# A nanobody against Bacillus subtilis 3-dehydroquinate dehydratase

This site on Bacillus subtilis 3-dehydroquinate dehydratase posed a problem of mixed chemistry. Aromatic rings lay among acidic side chains, on a surface built from helices, strands and loops. A binder had to cover the apolar parts while compensating the polar groups for any water it displaced.

Target sequence: MPHFLILNGPNVNRLGSREPEVFGRQTLTDIETDLFQFAEALHIQLTFFQSNHEGDLIDAIHEAEEQYSGIVLNPGALSHYSYAIRDAVSSISLPVVEVHLSNLYAREEFRHQSVIAPVAKGQIVGLGAEGYKLAVRYLLSQQGGESR

Starting nanobody (VHH, 126 residues): QVQLVESGGGLVQAGGSLRLSCAASGLTGSPLSMAWFRRAPGKEREFVAAIAAFRDRTYYADSVKGRFTISRDHAKNTVSLQMNSLRPEDTAVYYCAAVVPVSAREYYDESRYKYWGQGTRVTVSA

Predicted complex (target, then binder):
Amino acid sequence: MPHFLILNGPNVNRLGSREPEVFGRQTLTDIETDLFQFAEALHIQLTFFQSNHEGDLIDAIHEAEEQYSGIVLNPGALSHYSYAIRDAVSSISLPVVEVHLSNLYAREEFRHQSVIAPVAKGQIVGLGAEGYKLAVRYLLSQQGGESR
Amino acid sequence: QVQLVESGGGLVQAGGSLRLSCAASGLTGSPLSMAWFRRAPGKEREFVAAIAAFRDRTYYADSVKGRFTISRDHAKNTVSLQMNSLRPEDTAVYYCAAVVPVSAREYYDESRYKYWGQGTRVTVSA
């Protein structure tokens, strides 16, 4: 049974109360509860972790290689400047899909670039919480094939 | 459906030890976060300890920290609460609970837990 890590970075725990016109009113708990039910329907396992601390995310990425088949990463603003997260993603063989709920290109200019995207498998932006499900479907579609 | 069954309650003297077990059946594919709560006579139910699905990370109420240890046996689908240095104030019905393992850190909030056992009584005599 495939098992993916859903990893959320700084301030994602504030969803539901911050900028609802940008992010909607779903809380992170609402999103993860819905993802848990989605995983049951697909016969896969999901584990969830959120931290505001860069080091926690780095450690989780490193440890994931032994426990999971892929990572869905919403790194928050760390996407735009954290070469430490970029290097963590580069250091493992697991596929990592980067996700952002908002359309970053409709926001401040500093959000328009991701230093993580070049080392991720791909990036999904601007599709709200559905972006997590799309990332999971992609990771699942890559299961059963031998990685070379 | 997830069903939780506690065992191991009983009568013990102050300073003694007791080990509670919670057997889980009907588990889904993804691991759940699990906790122990207790209700003392005449009081509201309170958080005791939790073990998260992520890394089996543990959390304790201040009143039991250093005396109680929560652990999980993945092969047996059981969660245990080792209770050492018991005090009369620990007298309560102890409940096992489980929840979808979301990232939120409010493991102490009983309203988050969907699945509950029937409870097991612990009595600590002076």

Every verdict on binding came from a prediction, and the structures were likewise computed rather than measured. Numbering runs sequentially along each chain and follows no antibody scheme. Each design was made from, and compared with, the best one so far, called the baseline.

## CDR1 and the patch around target Phe36

Applied to the starting baseline, V100F in CDR3 was predicted to probably disfavor binding. Binder Val100 had rested against Phe36, on a target helix. The phenylalanine kept that contact and reached target Thr33, while binder Gly29 and Arg55 gained hydrogen bonds elsewhere. These additions did not explain the result, though the ring may have been too bulky to sit comfortably against the helix. Valine was retained.

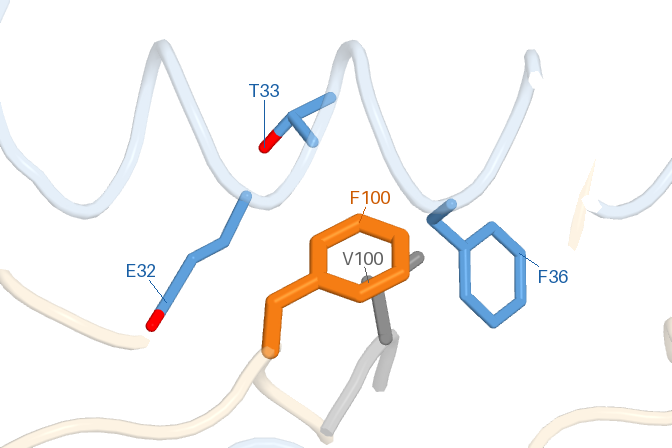
V100F beside target Glu32, Thr33 and Phe36, with the old side chain in gray, the new one in orange and target residues in blue. The close-ups each come from a single predicted structure, whose polar contacts are dashed; a bond that most other predictions lack is treated as absent in the text.

The combination of G29S and L32Y in CDR1 with R105D in CDR3 amounted to a neutral change in predicted binding. Binder Ser29 kept glycine's backbone hydrogen bond to target Gln45, added hydrogen bonds to target Glu40 and touched target Met1. Binder Tyr32 lay against target Phe36 as leucine had, and neither residue at position 105 made a lasting contact. The new polar bonds may only have repaid the cost of shedding water, or the substitutions may have offset one another. The baseline was unchanged.

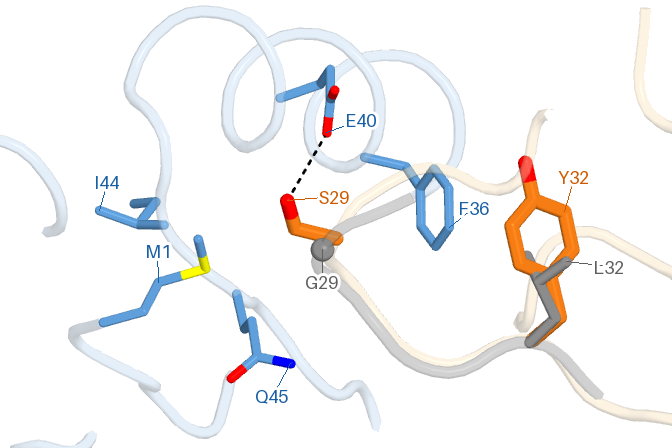
G29S and L32Y with target Met1, Phe36, Glu40 and Gln45.

Relative to the baseline, S30V in CDR1 seemed in the model to strongly disfavor complex formation. Binder Ser30 had sat against target Phe36 and hydrogen-bonded to the backbone of Leu46, in a target strand. With valine, the nanobody could not be placed reliably. Valine has no hydroxyl, so it plausibly left that backbone group without a partner while crowding a tight space. Serine stayed.

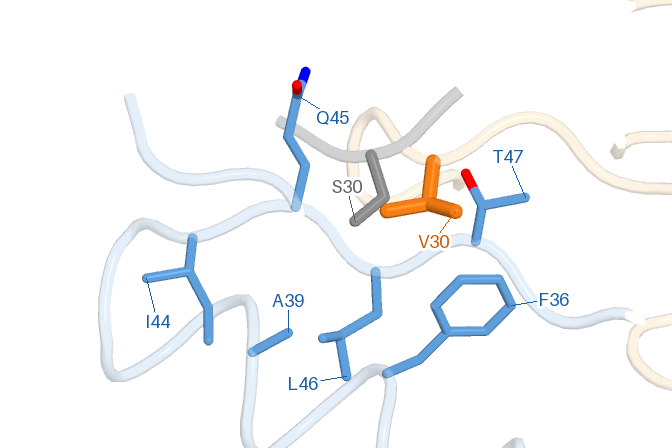
S30V with target Phe36, Gln45, Leu46 and Thr47.

The variant carrying G29F, A104P and R105D was predicted to bind about as tightly as the baseline. Binder Phe29 spread across target Met1, Glu40 and His43, and its backbone bonded to target Glu40 as well as Gln45. In CDR3, Pro104 only grazed target Gln50, and Asp105 found no steady partner. There was apparently room for a ring at position 29, but the set brought no net benefit and was not carried forward.

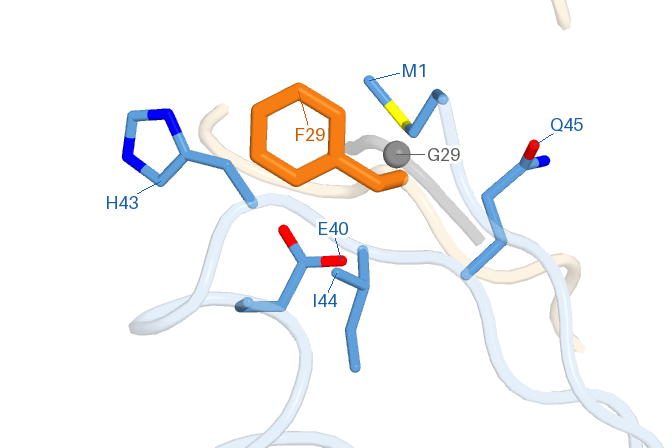
G29F with target Met1, Glu40, His43 and Gln45.

G29I alone was expected to leave the nanobody far less able to bind. Binder Gly29 had offered a backbone hydrogen bond to target Gln45, whereas the isoleucine design gave no trustworthy arrangement of the complex. Size alone was an unlikely cause, since designs with serine or phenylalanine here had held level. Unlike those residues, isoleucine branches at its beta carbon, which may have hindered the backbone shape that CDR1 needed. The substitution was dropped.

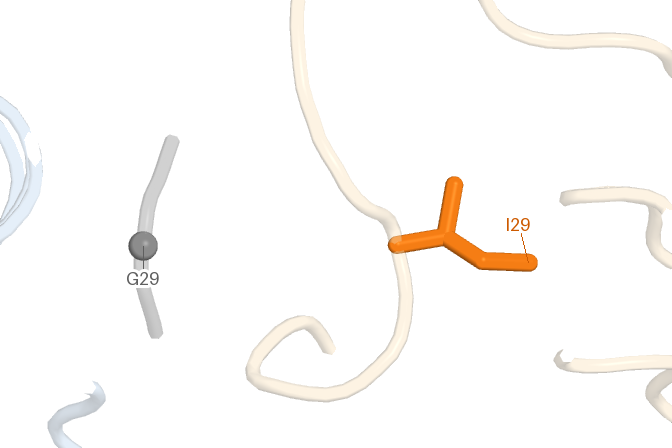
G29I, with the old binder laid onto the new pose and no target residue near enough to be drawn.

## CDR2 and the neighboring loops

A52L in CDR2 counted as an upgrade to predicted binding. Neither alanine nor leucine touched the target consistently in this comparison, so the contacts did not explain the gain. The larger apolar side chain might have filled space within the nanobody and steadied its loops. A52L became part of the baseline.

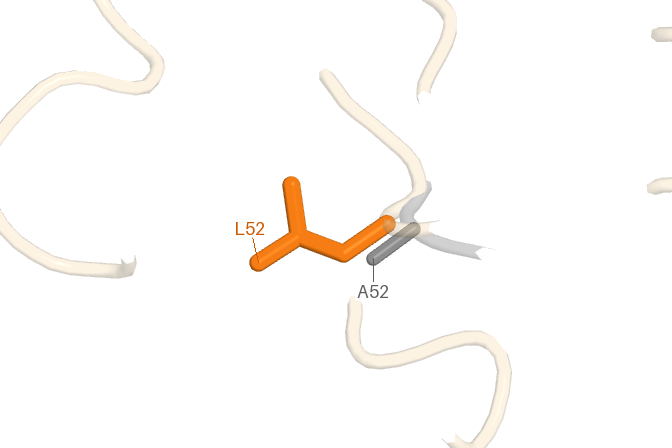
A52L, with no target residue near enough to be drawn.

Applied to this baseline, G29W and P31T in CDR1, together with F54L in CDR2, were computed to strongly disfavor binding. Binder Pro31 had brushed target His3, Phe36, Leu46 and Thr47, while binder Phe54 had covered a largely apolar patch of target Leu5, Thr47, Phe49 and Ala60. The new design had no dependable placement on the target. Tryptophan's bulk, the loss of proline's rigidity or the removal of the phenyl ring could each have contributed, but their effects could not be separated. All three were discarded.

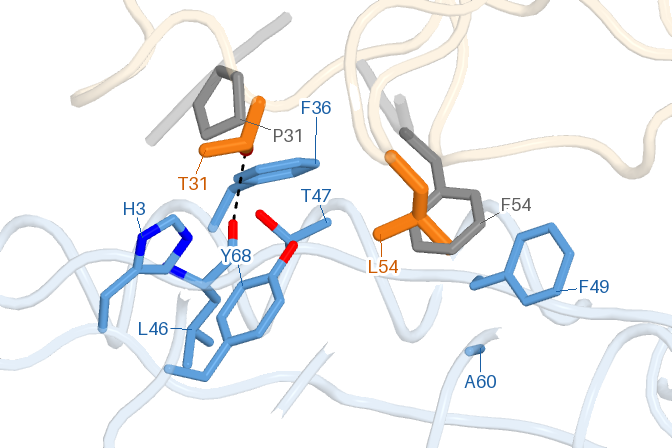
F54L and P31T with target His3, Phe36, Thr47, Phe49 and Ala60.

T28Y in CDR1 was best read as neutral for modelled binding. Binder Thr28 had made only glancing contact with target Glu40. The tyrosine lay against target Met1 and His43 instead, and binder Val100 picked up target Thr33. Packing near the target's presumably mobile chain end may have been worth little, and threonine was kept.

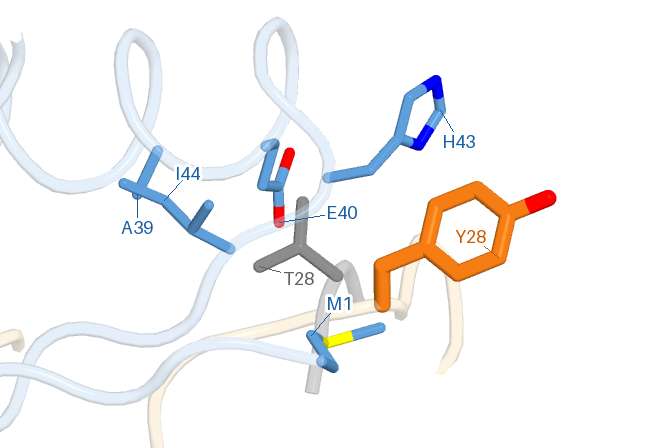
T28Y with target Met1, Glu40 and His43.

Relative to the baseline, G29S and L32Y combined with P101G in CDR3 were predicted to favor complex formation. Binder Ser29 again added backbone and side-chain hydrogen bonds to target Glu40, and binder Tyr32 stayed on target Phe36. Binder Pro101 had pressed against target Glu32, whereas glycine only skimmed target Glu32 and Phe48. Elsewhere, binder Thr28, Pro31 and Phe54 gained contacts with target Phe36, His3 and Tyr68, respectively.

Glycine may have let CDR3 settle differently. However, the earlier neutral design with G29S and L32Y had also carried R105D and lacked A52L, so the credit could not go to P101G alone. All three substitutions entered the baseline.

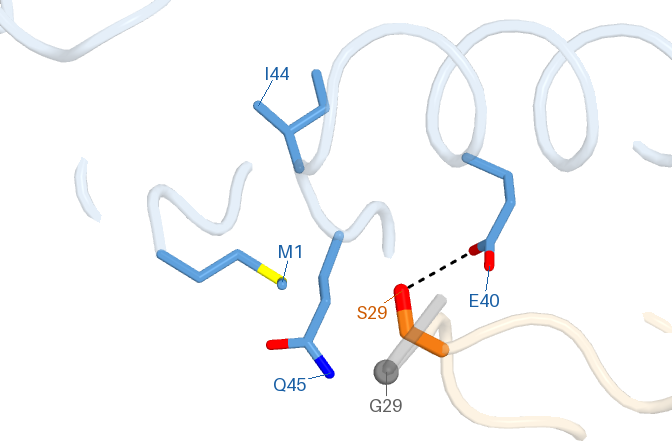
G29S with target Met1, Glu40, Ile44 and Gln45.

## The polar surfaces around target Gln50 and Glu40

The A104P variant, altered in CDR3, was predicted to bind less tightly than the baseline. By now binder Ala104 lay against target Phe49 and formed a backbone-to-backbone hydrogen bond with Gln50 on the same target strand. Proline kept the packing but lost that bond. Binder Ser103 switched its hydrogen bond to the backbone of target Gln50, and binder Arg55 lost a salt bridge to target Glu66.

Proline has no amide hydrogen to donate, which offered a likely explanation. It also fitted the earlier neutral design containing A104P, where there had been no such bond to lose. Alanine remained.

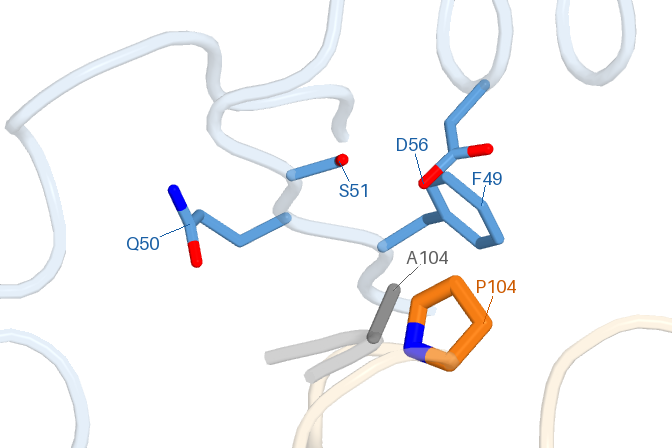
A104P with target Phe49, Gln50, Ser51 and Asp56.

T28I was expected to leave the nanobody about as able to bind as before. Binder Thr28 had touched target Phe36 and Glu40, and isoleucine extended this to target Gln37, while the salt bridge between binder Arg55 and target Glu66 disappeared. Together with the tyrosine result, this suggested a tolerant position where extra apolar surface earned little. The baseline kept Thr28.

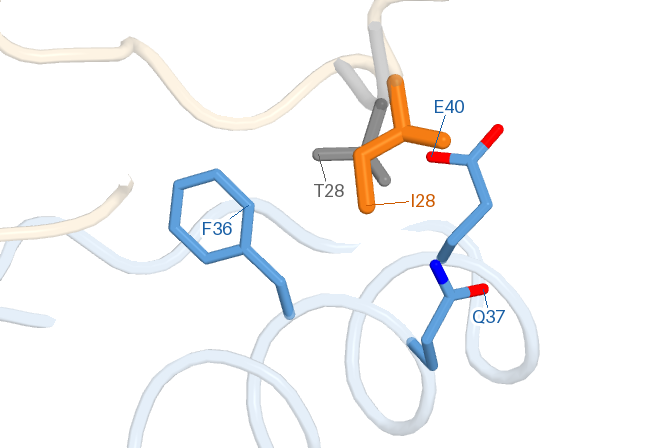
T28I with target Phe36, Gln37 and Glu40.

Within CDR3, R105D on its own increased the computed affinity. Binder Arg105 had by this stage engaged target His53 and formed a salt bridge with target Asp56. Aspartate gave up that bridge but still hydrogen-bonded to target His53, and it bonded to both the backbone and side chain of target Asn52. Binder Leu52 also reached target Phe49, and binder Glu106 met target Asn13.

The short carboxylate seemed to suit the hydrogen-bond donors of this target loop. In the earlier neutral designs containing R105D, position 105 had made no stable contact, so the benefit probably depended on how CDR3 was seated. R105D joined the baseline.

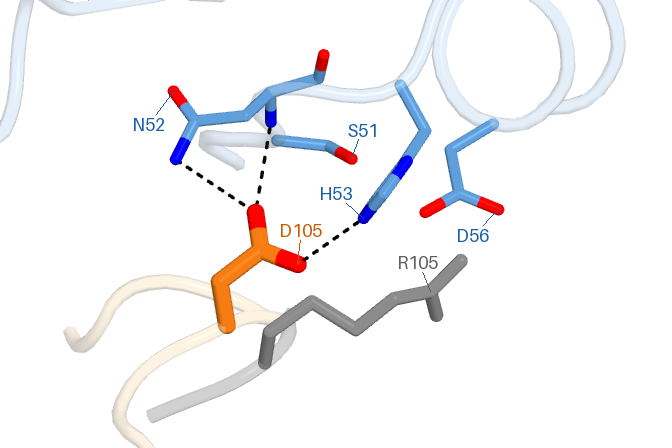
R105D with target Ser51, Asn52, His53 and Asp56.

## The apolar surfaces around target Phe48 and Phe49

Applied to the baseline, F54V in CDR2 was roughly binding-neutral in the prediction. Binder Phe54 had spanned target Leu5, Thr47, Phe49, Ala60 and Tyr68, of which valine reached only Phe49. Binder Arg55 also lost its salt bridge to target Glu63, while binder Thr28 and Ala104 gained contacts with target Phe36 and Ser51, respectively. The contacts did not readily explain why so much lost packing cost so little. Phenylalanine stayed, although its ring appeared dispensable.

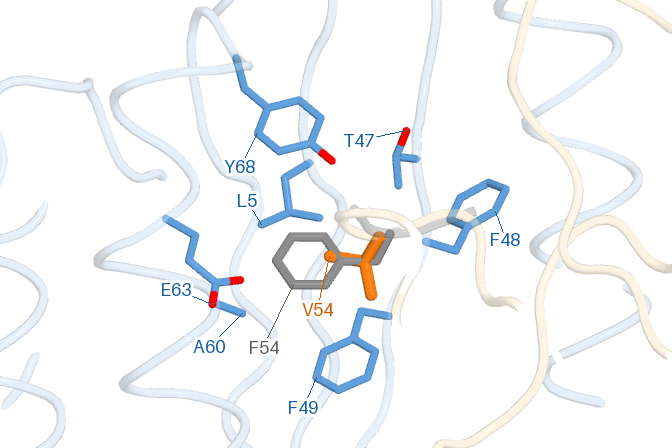
F54V with target Leu5, Thr47, Phe49, Ala60 and Tyr68.

V100L in CDR3 came out as a downgrade to predicted binding. Binder Val100 had nestled among target Glu32, Thr33, Phe36 and Phe48, but leucine touched only the phenylalanines. Despite some new packing in CDR1, binder Ser29 lost its hydrogen bonds to target Glu40, and binder Pro31 left target His3. As with phenylalanine at this position, a larger side chain may have shifted how the nanobody sat against the helix. Valine was retained.

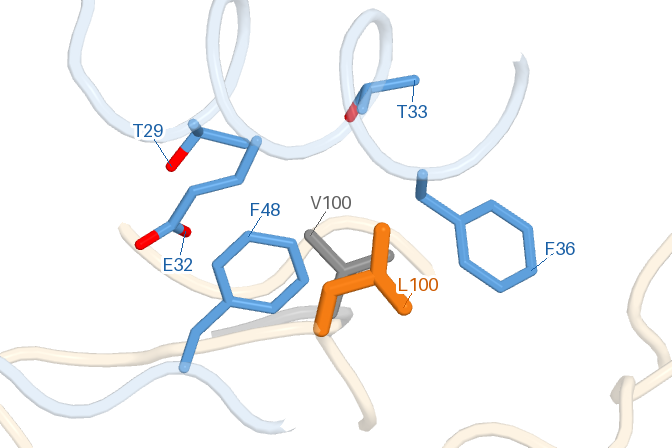
V100L with target Glu32, Thr33, Phe36 and Phe48.

## The whole interface

The best design carried G29S, L32Y, A52L, P101G and R105D. Its predicted binding was far better than that of the start, and its interface was modelled with confidence.

Final sequence: QVQLVESGGGLVQAGGSLRLSCAASGLTSSPYSMAWFRRAPGKEREFVAAILAFRDRTYYADSVKGRFTISRDHAKNTVSLQMNSLRPEDTAVYYCAAVVGVSADEYYDESRYKYWGQGTRVTVSA

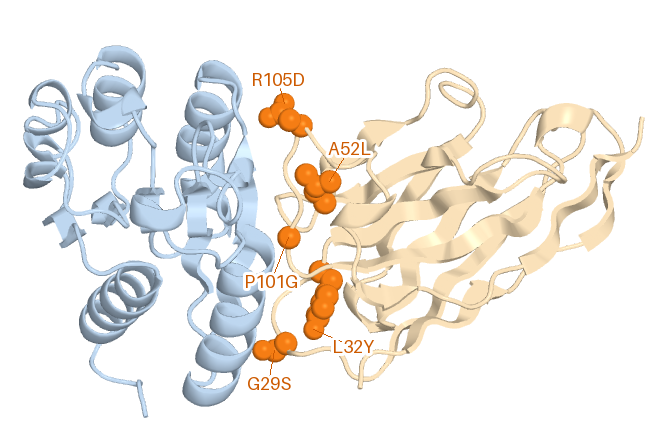
The final complex, with the target in pale blue, the binder in pale orange and the side chains that differ from the start as orange spheres.

In the binder's CDR1, the predictions favored small polar residues: Ser30 bonded to the backbone of target Leu46 and, as part of a combined change, Ser29 bonded to target Glu40 with Tyr32 on target Phe36. In CDR3 they favored compact Val100 against target Phe36 and Phe48, Gly101 from that same combination, an available backbone amide at 104 for target Gln50, and Asp105 facing target Asn52 and His53. In CDR2 they preferred leucine to alanine at 52, while binder Arg55 and Arg57 supplied positive charge around target Glu63.

Binder position 28 accepted varied side chains, and position 54 tolerated a smaller apolar one. The predictions argued against isoleucine at 29, valine at 30, larger residues at 100, and proline at 104 once that backbone was paired with the target strand.